# Side-chain substitutions in a minibinder against carbonic anhydrase

The site on this carbonic anhydrase from Candidatus Portnoybacteria mixes aromatic rings and small nonpolar residues with many lysines. A binder must cover the nonpolar surface while accommodating the positive charges around it.

Target sequence: MNTYAHKPPQAIVLSCIDFRFHEKLKDELKKEKINSFDLLCLAGGAKNLASPSKKIYQQIVIDNIKLAQKLHKIKMVVLCNHIDCGAYLPVGALALPKPTTKRRLAKAGGGSSQFKNIEKEIKFHQAELKKAENLIKKLFPDLRIKVVLLE

Starting 82-residue binder: QQFANLDDLYEAILQQLREDGEFSYEADQKLRMLLYNFADDGDDMNEVMQKILDDEEADDDEDPEVRAQIAAIKRAIRQLLQ

Backbone model:
């Protein structure tokens, strides 16, 4: 079957649904010379591999990578997280701000309120991306992996 | 000091949470956020644990599930410090 009568894409990209980062993702991929790719957008991006809130979310990502490998012949996976990611907040944290608690809401332009500063948030996401990378290396030893953190 | 690095501390606290019957993916995520938020360069792991125990702002979180997770994590840390 050839429902894609064109060149294979270079990669499948796992990224978050957060609209603020779509252009930043494209810009970063362009810098990496990745101009054709399948895009899998799930809230939390690589969180779904590293620390999924439900096992099914991880399986969905794995199954989509398998499909892209089989049908689209991709040779690379891009794992992408971003600063100020709402998927890492507890349920209900974004419902209403509360004046009596330390700011647990995302700060405007400065990252998530769950971290004391941006440096700590970056280190957290780097650790998440490393866990996701290790899983993909184990499950897909023939695929190249690139890790991206969008700020 | 009983733990050489943050990864070893994380695994020890996570194991204690499992033994306490308090494990969940949400508790795991909260634990990792606490460790990265409170660990500073040069801290030994006992200092990191004490910083988490000393933080009272998380005890007042509006979300009762988060409060329970924090309480469980603190109980696990107290057991490791004995």
């Amino acid at each position: 079957m050839n429902t894609y009568a064109h060149k294979p894409p270079q990669a499948i990209v796992l990224s978050c649904i957060d609209f603020r980062f779509h252009e930043k993702l494209k810009d970063e991929l362009k810098k990496e010379k990745i101009n054709s790719f399948d895009l899998l957008c799930l809230a939390g991006g690589a969180k779904n591999l590293a620390s999924p809130s439900k096992k099914i979310y991880q399986q969905i990502v794995i199954d989509n990578i398998k499909l892209a490998q089989k049908l689209h012949k991709i040779k690379m996976v891009v794992l992408c997280n971003h600063i100020d990611c709402g998927a890492y907040l507890p349920v209900g944290a974004l419902a209403l701000p509360k004046p009596t608690t330390k700011r647990r809401l995302a700060k405007a332009g400065g990252g998530s309120s769950q971290f004391k500063n941006i440096e700590k948030e970056i280190k957290f996401h780097q650790a998440e991306l490393k866990k996701a990378e290790n899983l993909i290396k184990k499950l897909f030893p023939d695929l190249r992996i690139k890790v991206v953190l969008l700020e | 000091q009983q733990f050489a690095n943050l990864d070893d501390l994380y695994e020890a606290i996570l194991q204690q949470l499992r033994e306490d019957g308090e494990f969940s993916y949400e508790a795991d995520q909260k634990l990792r956020m606490l460790l990265y938020n409170f660990a500073d360069d040069g801290d030994d792991m006992n200092e990191v644990m004490q910083k988490i125990l000393d933080d009272e702002e998380a005890d007042d979180d509006e979300d009762p599930e988060v409060r329970a997770q924090i309480a469980a994590i603190k109980r696990a840390i107290r057991q490791l410090l004995q």

All structures and outcomes described here are model-based predictions, untested by experiment. Each step altered the current lead, the best binder up to that point, and was compared with it.

## Helix 2 and the binder's loops

Step 1 changed phenylalanine 38 to valine and aspartate 63 to leucine. Phe38 had rested against target Lys116, while Asp63 had only grazed target Pro90 and Val91. Bearing these substitutions, the binder was predicted to bind more strongly, and both were kept. Val38 brushed target Lys120, and Leu63 settled against target Pro90, Gly92 and Ala93. Leucine plausibly suited this nonpolar stretch better than a carboxylate did, although the two substitutions were not separated.

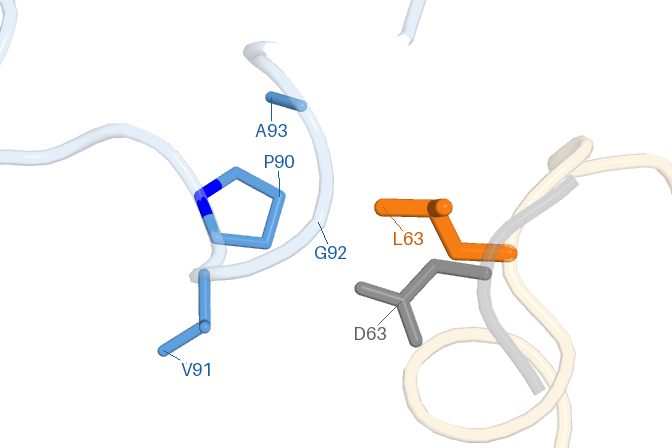
Aspartate 63 to leucine beside target Pro90, Val91, Gly92 and Ala93, with the old side chain gray, the new one orange and target residues blue. Throughout, dashed lines are the polar contacts of just the one model drawn; the text counts only contacts that most of the models share.

Step 2 changed methionine 33 to valine in helix 2, where the methionine had contacted target Tyr88, Gln114, Phe115 and Phe124. With valine, the binder appeared in the model to bind more tightly and became the current lead. Val33 retained all those partners except Tyr88, although binder Gln29 lost its hydrogen bond to target Lys47. A compact, less flexible side chain probably fitted the aromatic patch more economically.

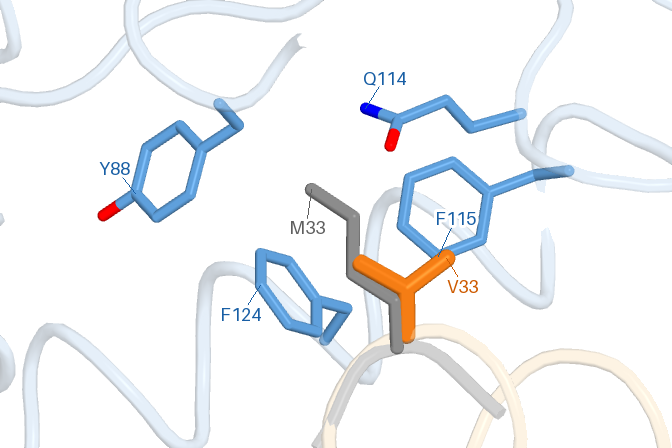
Methionine 33 to valine among target Tyr88, Gln114, Phe115 and Phe124.

Step 3 changed asparagine 37 to phenylalanine and aspartate 41 to methionine. Asn37 had lain against target Phe115 and hydrogen-bonded to the backbone of target Lys116, and Asp41 had formed a salt bridge with target Lys123. The pair seemed highly unfavorable to predicted binding and was discarded. The variant could not be placed reliably on the target. Neither new side chain could reproduce the polar interactions, a possible cause.

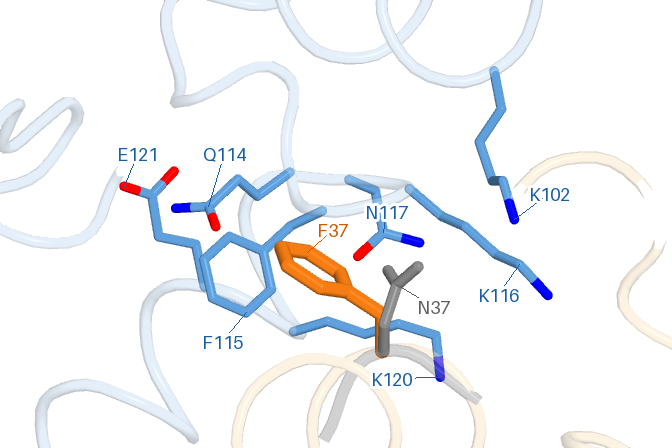
Asparagine 37 to phenylalanine, laid onto the earlier design's pose near target Phe115, Lys116 and Lys120.

## The binder's flanking contacts

Step 4 changed glutamate 57 to arginine in helix 4 and leucine 63 to valine. In the current lead, Glu57 touched target Thr101, and Leu63 lay against target Gly92 and Leu96. The computed call was worse, so neither was kept. Arg57 found no lasting partner, and Val63 only skimmed Gly92. Valine may have been too short, and arginine may have been repelled by nearby target Lys102 and Arg103.

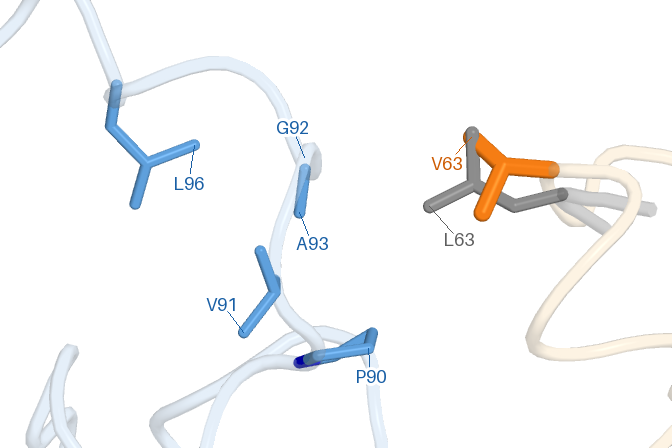
Leucine 63 to valine beside target Gly92 and Leu96.

Step 5 changed tyrosine 25 to tryptophan in helix 2 and leucine 63 to isoleucine. Tyr25 had lightly touched target Pro52 and Ser53, while Leu63 had met target Gly92 and Leu96. Against the current lead, the pair likely lost on predicted binding and was dropped. Trp25 leaned on Pro52, and Ile63 shifted to target Pro90. Branching near the backbone may have limited isoleucine's reach, like valine's, but the tryptophan could also have been responsible.

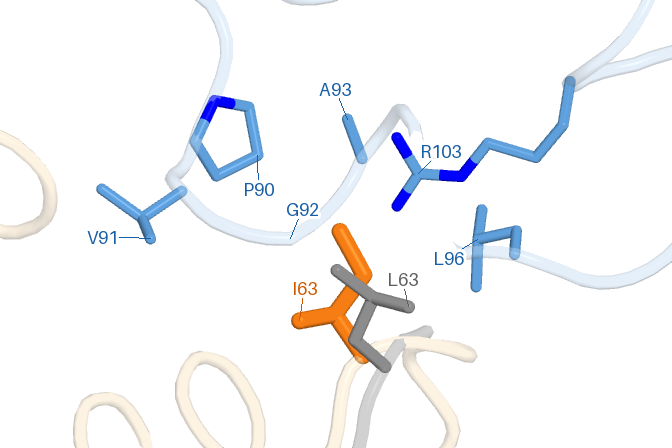
Leucine 63 to isoleucine near target Pro90, Gly92 and Leu96.

Step 6 changed aspartate 41 to tyrosine and glutamate 57 to alanine. The old residues had contacted target Lys123 and Thr101, respectively. Bearing both substitutions, the binder was expected to bind less strongly and was set aside. Neither new residue engaged the target consistently, and binder Glu62 lost a salt bridge to target Arg103. Removing negative charge from beside a basic surface was a plausible cost.

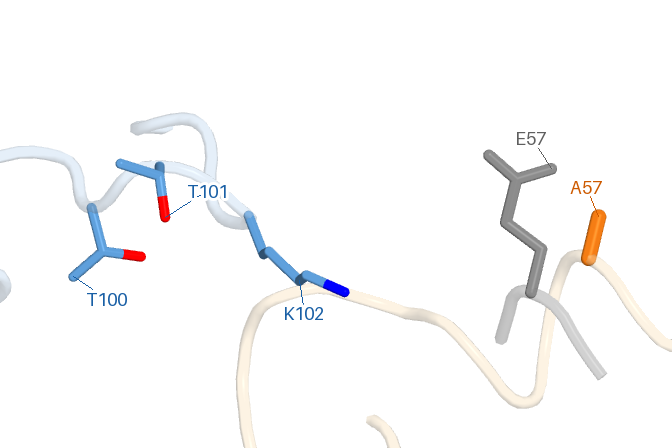
Glutamate 57 to alanine near target Thr100, Thr101 and Lys102.

## Helix 2 and its adjoining loop

Step 7 changed valine 33 to alanine, where the valine had nestled against target Gln114, Phe115 and Phe124. With alanine, the modelled binder appeared to bind far less tightly, so valine stayed. Ala33 reached only Phe115. Taken with step 2, this suggested a size window, in which a methyl group left the patch underfilled and methionine was longer than ideal.

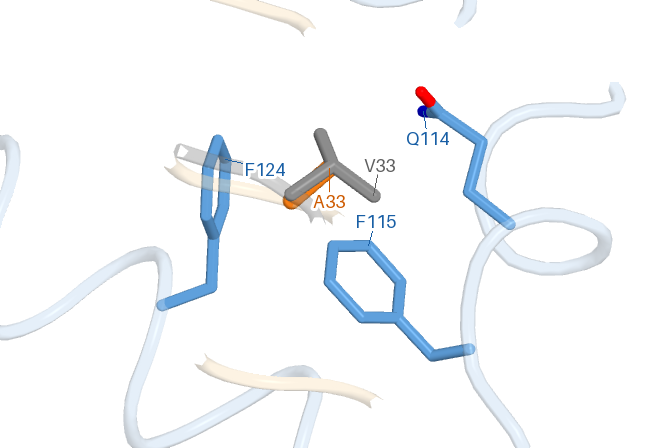
Valine 33 to alanine facing target Gln114, Phe115 and Phe124.

Step 8 changed tyrosine 25 to threonine and alanine 39 to proline. Tyr25 had grazed target Pro52 and Ser53, and the backbone of Ala39 had hydrogen-bonded to target Lys120. The pair seemed unfavorable to computed binding and was not retained. Thr25 brushed only Ser53, Pro39 preserved the backbone bond, and the salt bridge from binder Glu62 to target Arg103 disappeared. Other contacts formed, however, leaving the cause unclear.

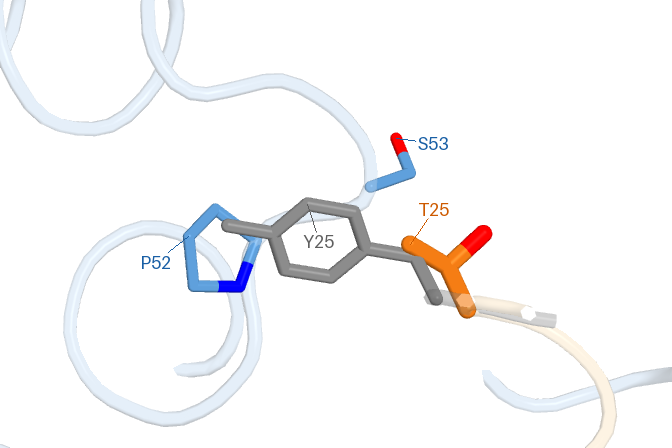
Tyrosine 25 to threonine beside target Pro52 and Ser53.

Step 9 changed asparagine 5 to aspartate and alanine 39 to methionine, both in loops. Asn5 had no regular target partner, and Ala39 had bonded to target Lys120 through its backbone. The predicted call was better, and both were carried forward. Asp5 remained unengaged, Met39 kept the same bond, and binder Leu63 regained target Pro90. These contacts explained little, though extra negative charge might have helped at a distance.

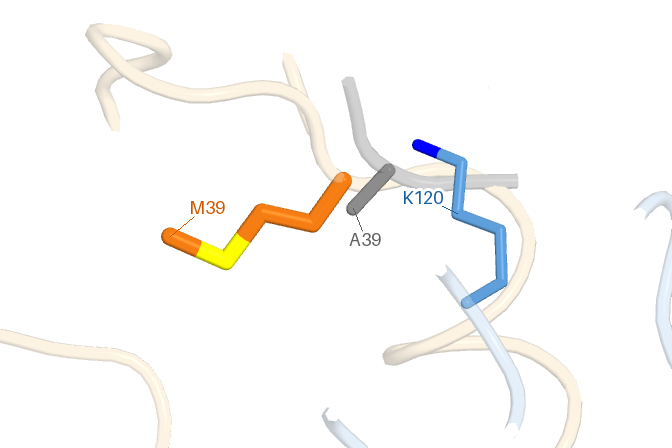
Alanine 39 to methionine beside target Lys120.

Step 10 changed tyrosine 25 to leucine and valine 33 to isoleucine. Tyr25 by then hydrogen-bonded to target Lys47 and contacted target Ser53, while Val33 met target Gln114, Phe115 and Phe124. The variant likely tied with the current lead on predicted binding and did not replace it. Leu25 kept only Ser53, and Ile33 kept all of valine's partners. The patch apparently had room for an extra carbon.

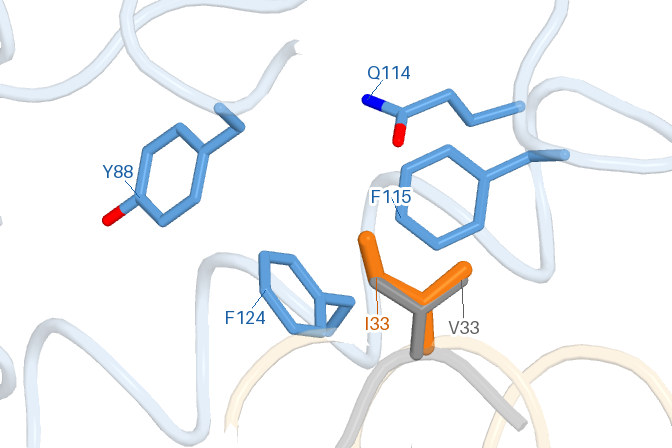
Valine 33 to isoleucine among target Tyr88, Gln114, Phe115 and Phe124.

## Around the target's Pro90–Arg103 segment

Step 11 changed glutamate 57 to tryptophan and, in helix 5, glutamate 65 to arginine. Glu57 had made glancing contact with target Lys102, and Glu65 had no consistent partner. Bearing this pair, the binder was predicted to bind more strongly and became the current lead. Trp57 spread across target Lys102, Arg103, Gln114, Phe115 and Lys116, its backbone hydrogen-bonding to Arg103. Arg65 bonded to the backbone of target Val91. An indole ring suits aromatic and cationic neighbors, but either substitution could have supplied the gain.

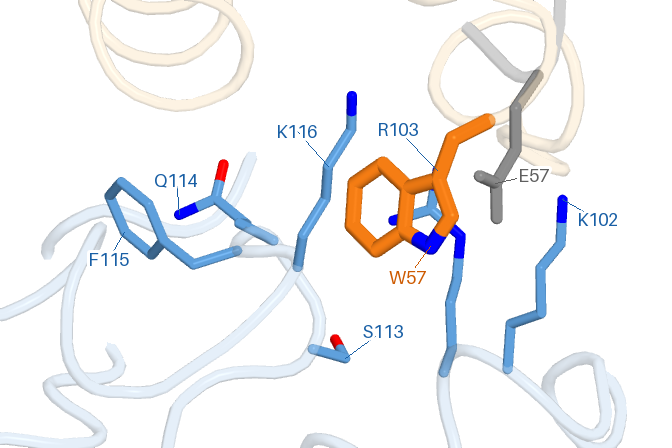
Glutamate 57 to tryptophan amid target Lys102, Arg103, Gln114, Phe115 and Lys116.

Step 12 changed glutamate 26 to alanine in helix 2, where the glutamate had hydrogen-bonded to the backbone of target Val91. With alanine, the binder appeared to bind less tightly in the prediction, so glutamate remained. Ala26 had no stable contact, and binder Tyr25 no longer rested against target Ser51. The lost hydrogen bond probably helped to position this part of the helix.

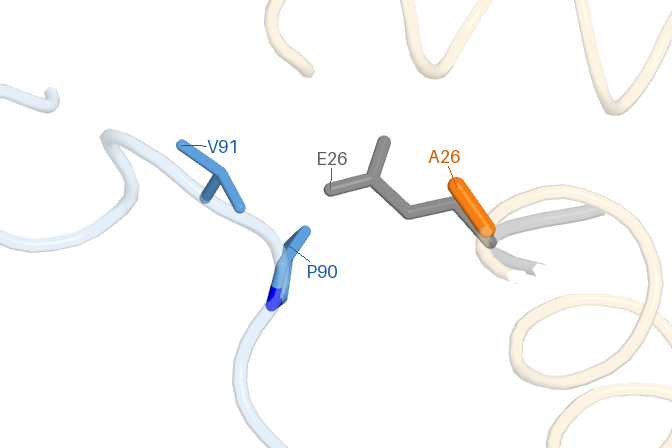
Glutamate 26 to alanine near target Pro90 and Val91.

Step 13 changed glutamate 62 to aspartate, a loop position that had only skimmed target Leu96. The substitution seemed inconsequential for predicted binding and was not adopted. Asp62 sat more firmly against Leu96, and binder Leu63 added target Pro90. With charge conserved, side-chain length apparently mattered little here.

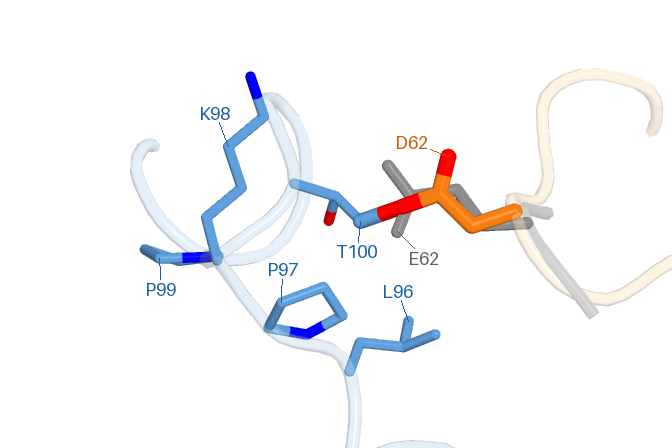
Glutamate 62 to aspartate beside target Leu96, Pro97 and Lys98.

Step 14 changed valine 33 to isoleucine and tryptophan 57 to aspartate. Val33 had contacted target Gln114, Phe115 and Phe124, and Trp57 had spanned target Lys102, Arg103 and Gln114 through Lys116. The computed call was no appreciable difference, and the current lead stood. Ile33 preserved valine's contacts, but Asp57 held none, and binder Asp55 lost its salt bridge to target Lys116. Long-range attraction or the isoleucine may have compensated, or tryptophan contributed less than its footprint implied.

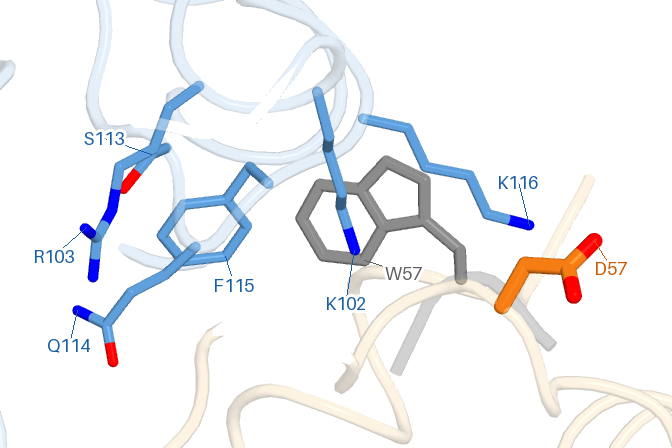
Tryptophan 57 to aspartate near target Lys102, Arg103, Phe115 and Lys116.

Step 15 changed tryptophan 57 to alanine and leucine 63 to aspartate. Trp57 had the same broad footprint, and Leu63 had covered target Gly92 and Leu96. Against the current lead, the pair likely lost heavily on predicted binding and was discarded. Both positions disengaged, and binder Tyr25 and Glu26 lost their bonds to the backbone of target Ser51 and Val91. Given step 14, losing leucine was a plausible cause, although alanine at 57 also lacked aspartate's charge.

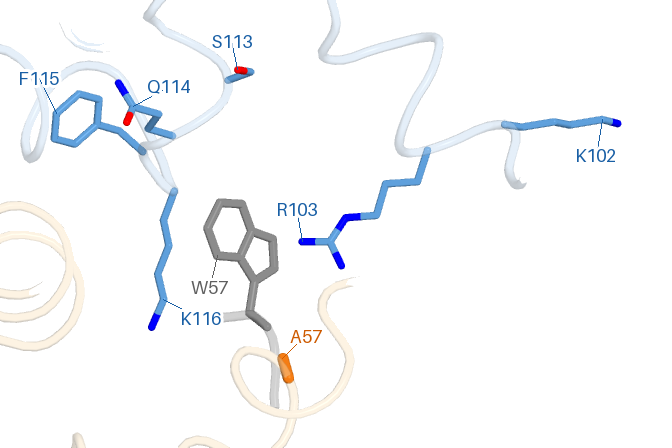
Tryptophan 57 to alanine near target Lys102, Arg103, Phe115 and Lys116.

## Helix 2 opposite the target's Glu128

Step 16 changed arginine 32 to methionine. Arg32 had hydrogen-bonded to target Ser51 and paired with target Glu128, while lying near the like charge of target Lys131. Bearing methionine, the binder was predicted to bind with about the same strength, and arginine was kept. Met32 grazed target Phe124 and Lys131, and binder Gln29 took over the bond to Ser51. Relief of repulsion may have offset the lost salt bridge.

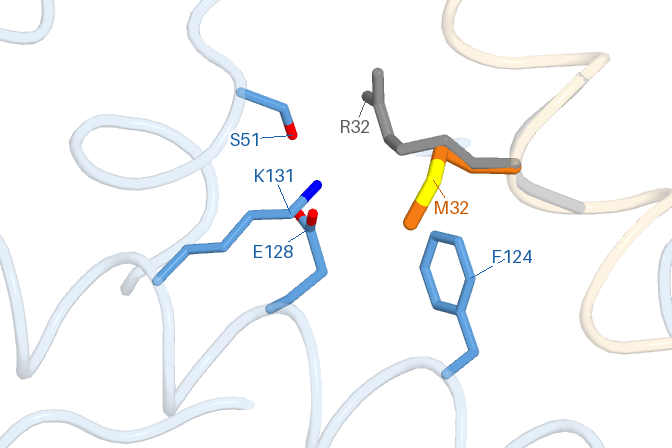
Arginine 32 to methionine near target Ser51, Phe124, Glu128 and Lys131.

## The interface as a whole

The best design arose in step 11 and carried Asp5, Val33, Val38, Met39, Trp57, Leu63 and Arg65. It was predicted to bind far better than the starting binder, with a confidently modelled interface.

Final sequence: QQFADLDDLYEAILQQLREDGEFSYEADQKLRVLLYNVMDDGDDMNEVMQKILDDEWADDDELPRVRAQIAAIKRAIRQLLQ

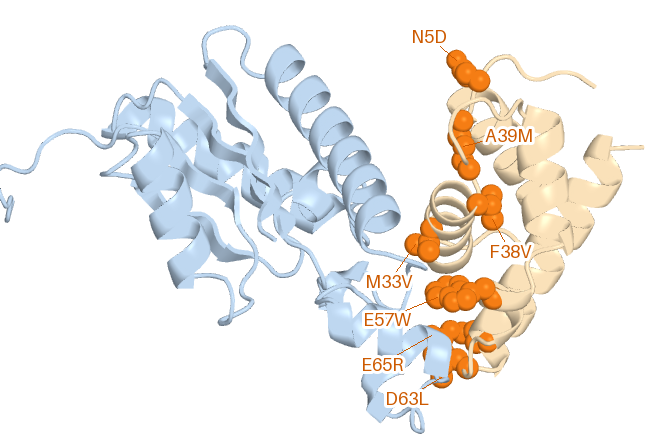
The whole final complex, with the target pale blue, the binder pale orange and side chains that differ from the start as orange spheres.

The predictions favored a compact, branched hydrophobe at binder position 33, valine or apparently isoleucine, against target Phe115 and Phe124. Glutamate was preferred at 26 for its bond to the target backbone. Paired substitutions pointed less directly to leucine at 63 on the target's Gly92–Leu96 loop, asparagine at 37 and aspartate at 41 opposite target Lys123. Binder Tyr36 and Asp40 also supported the modelled interface but were never varied.

Tryptophan at 57 and arginine at 65 were favored together, although aspartate could replace that tryptophan alongside Ile33. Position 32 tolerated methionine, and 62 tolerated aspartate. The predictions argued most clearly against alanine at 33 or 26, against making both 37 and 41 hydrophobic, and against giving up Trp57 and Leu63 together.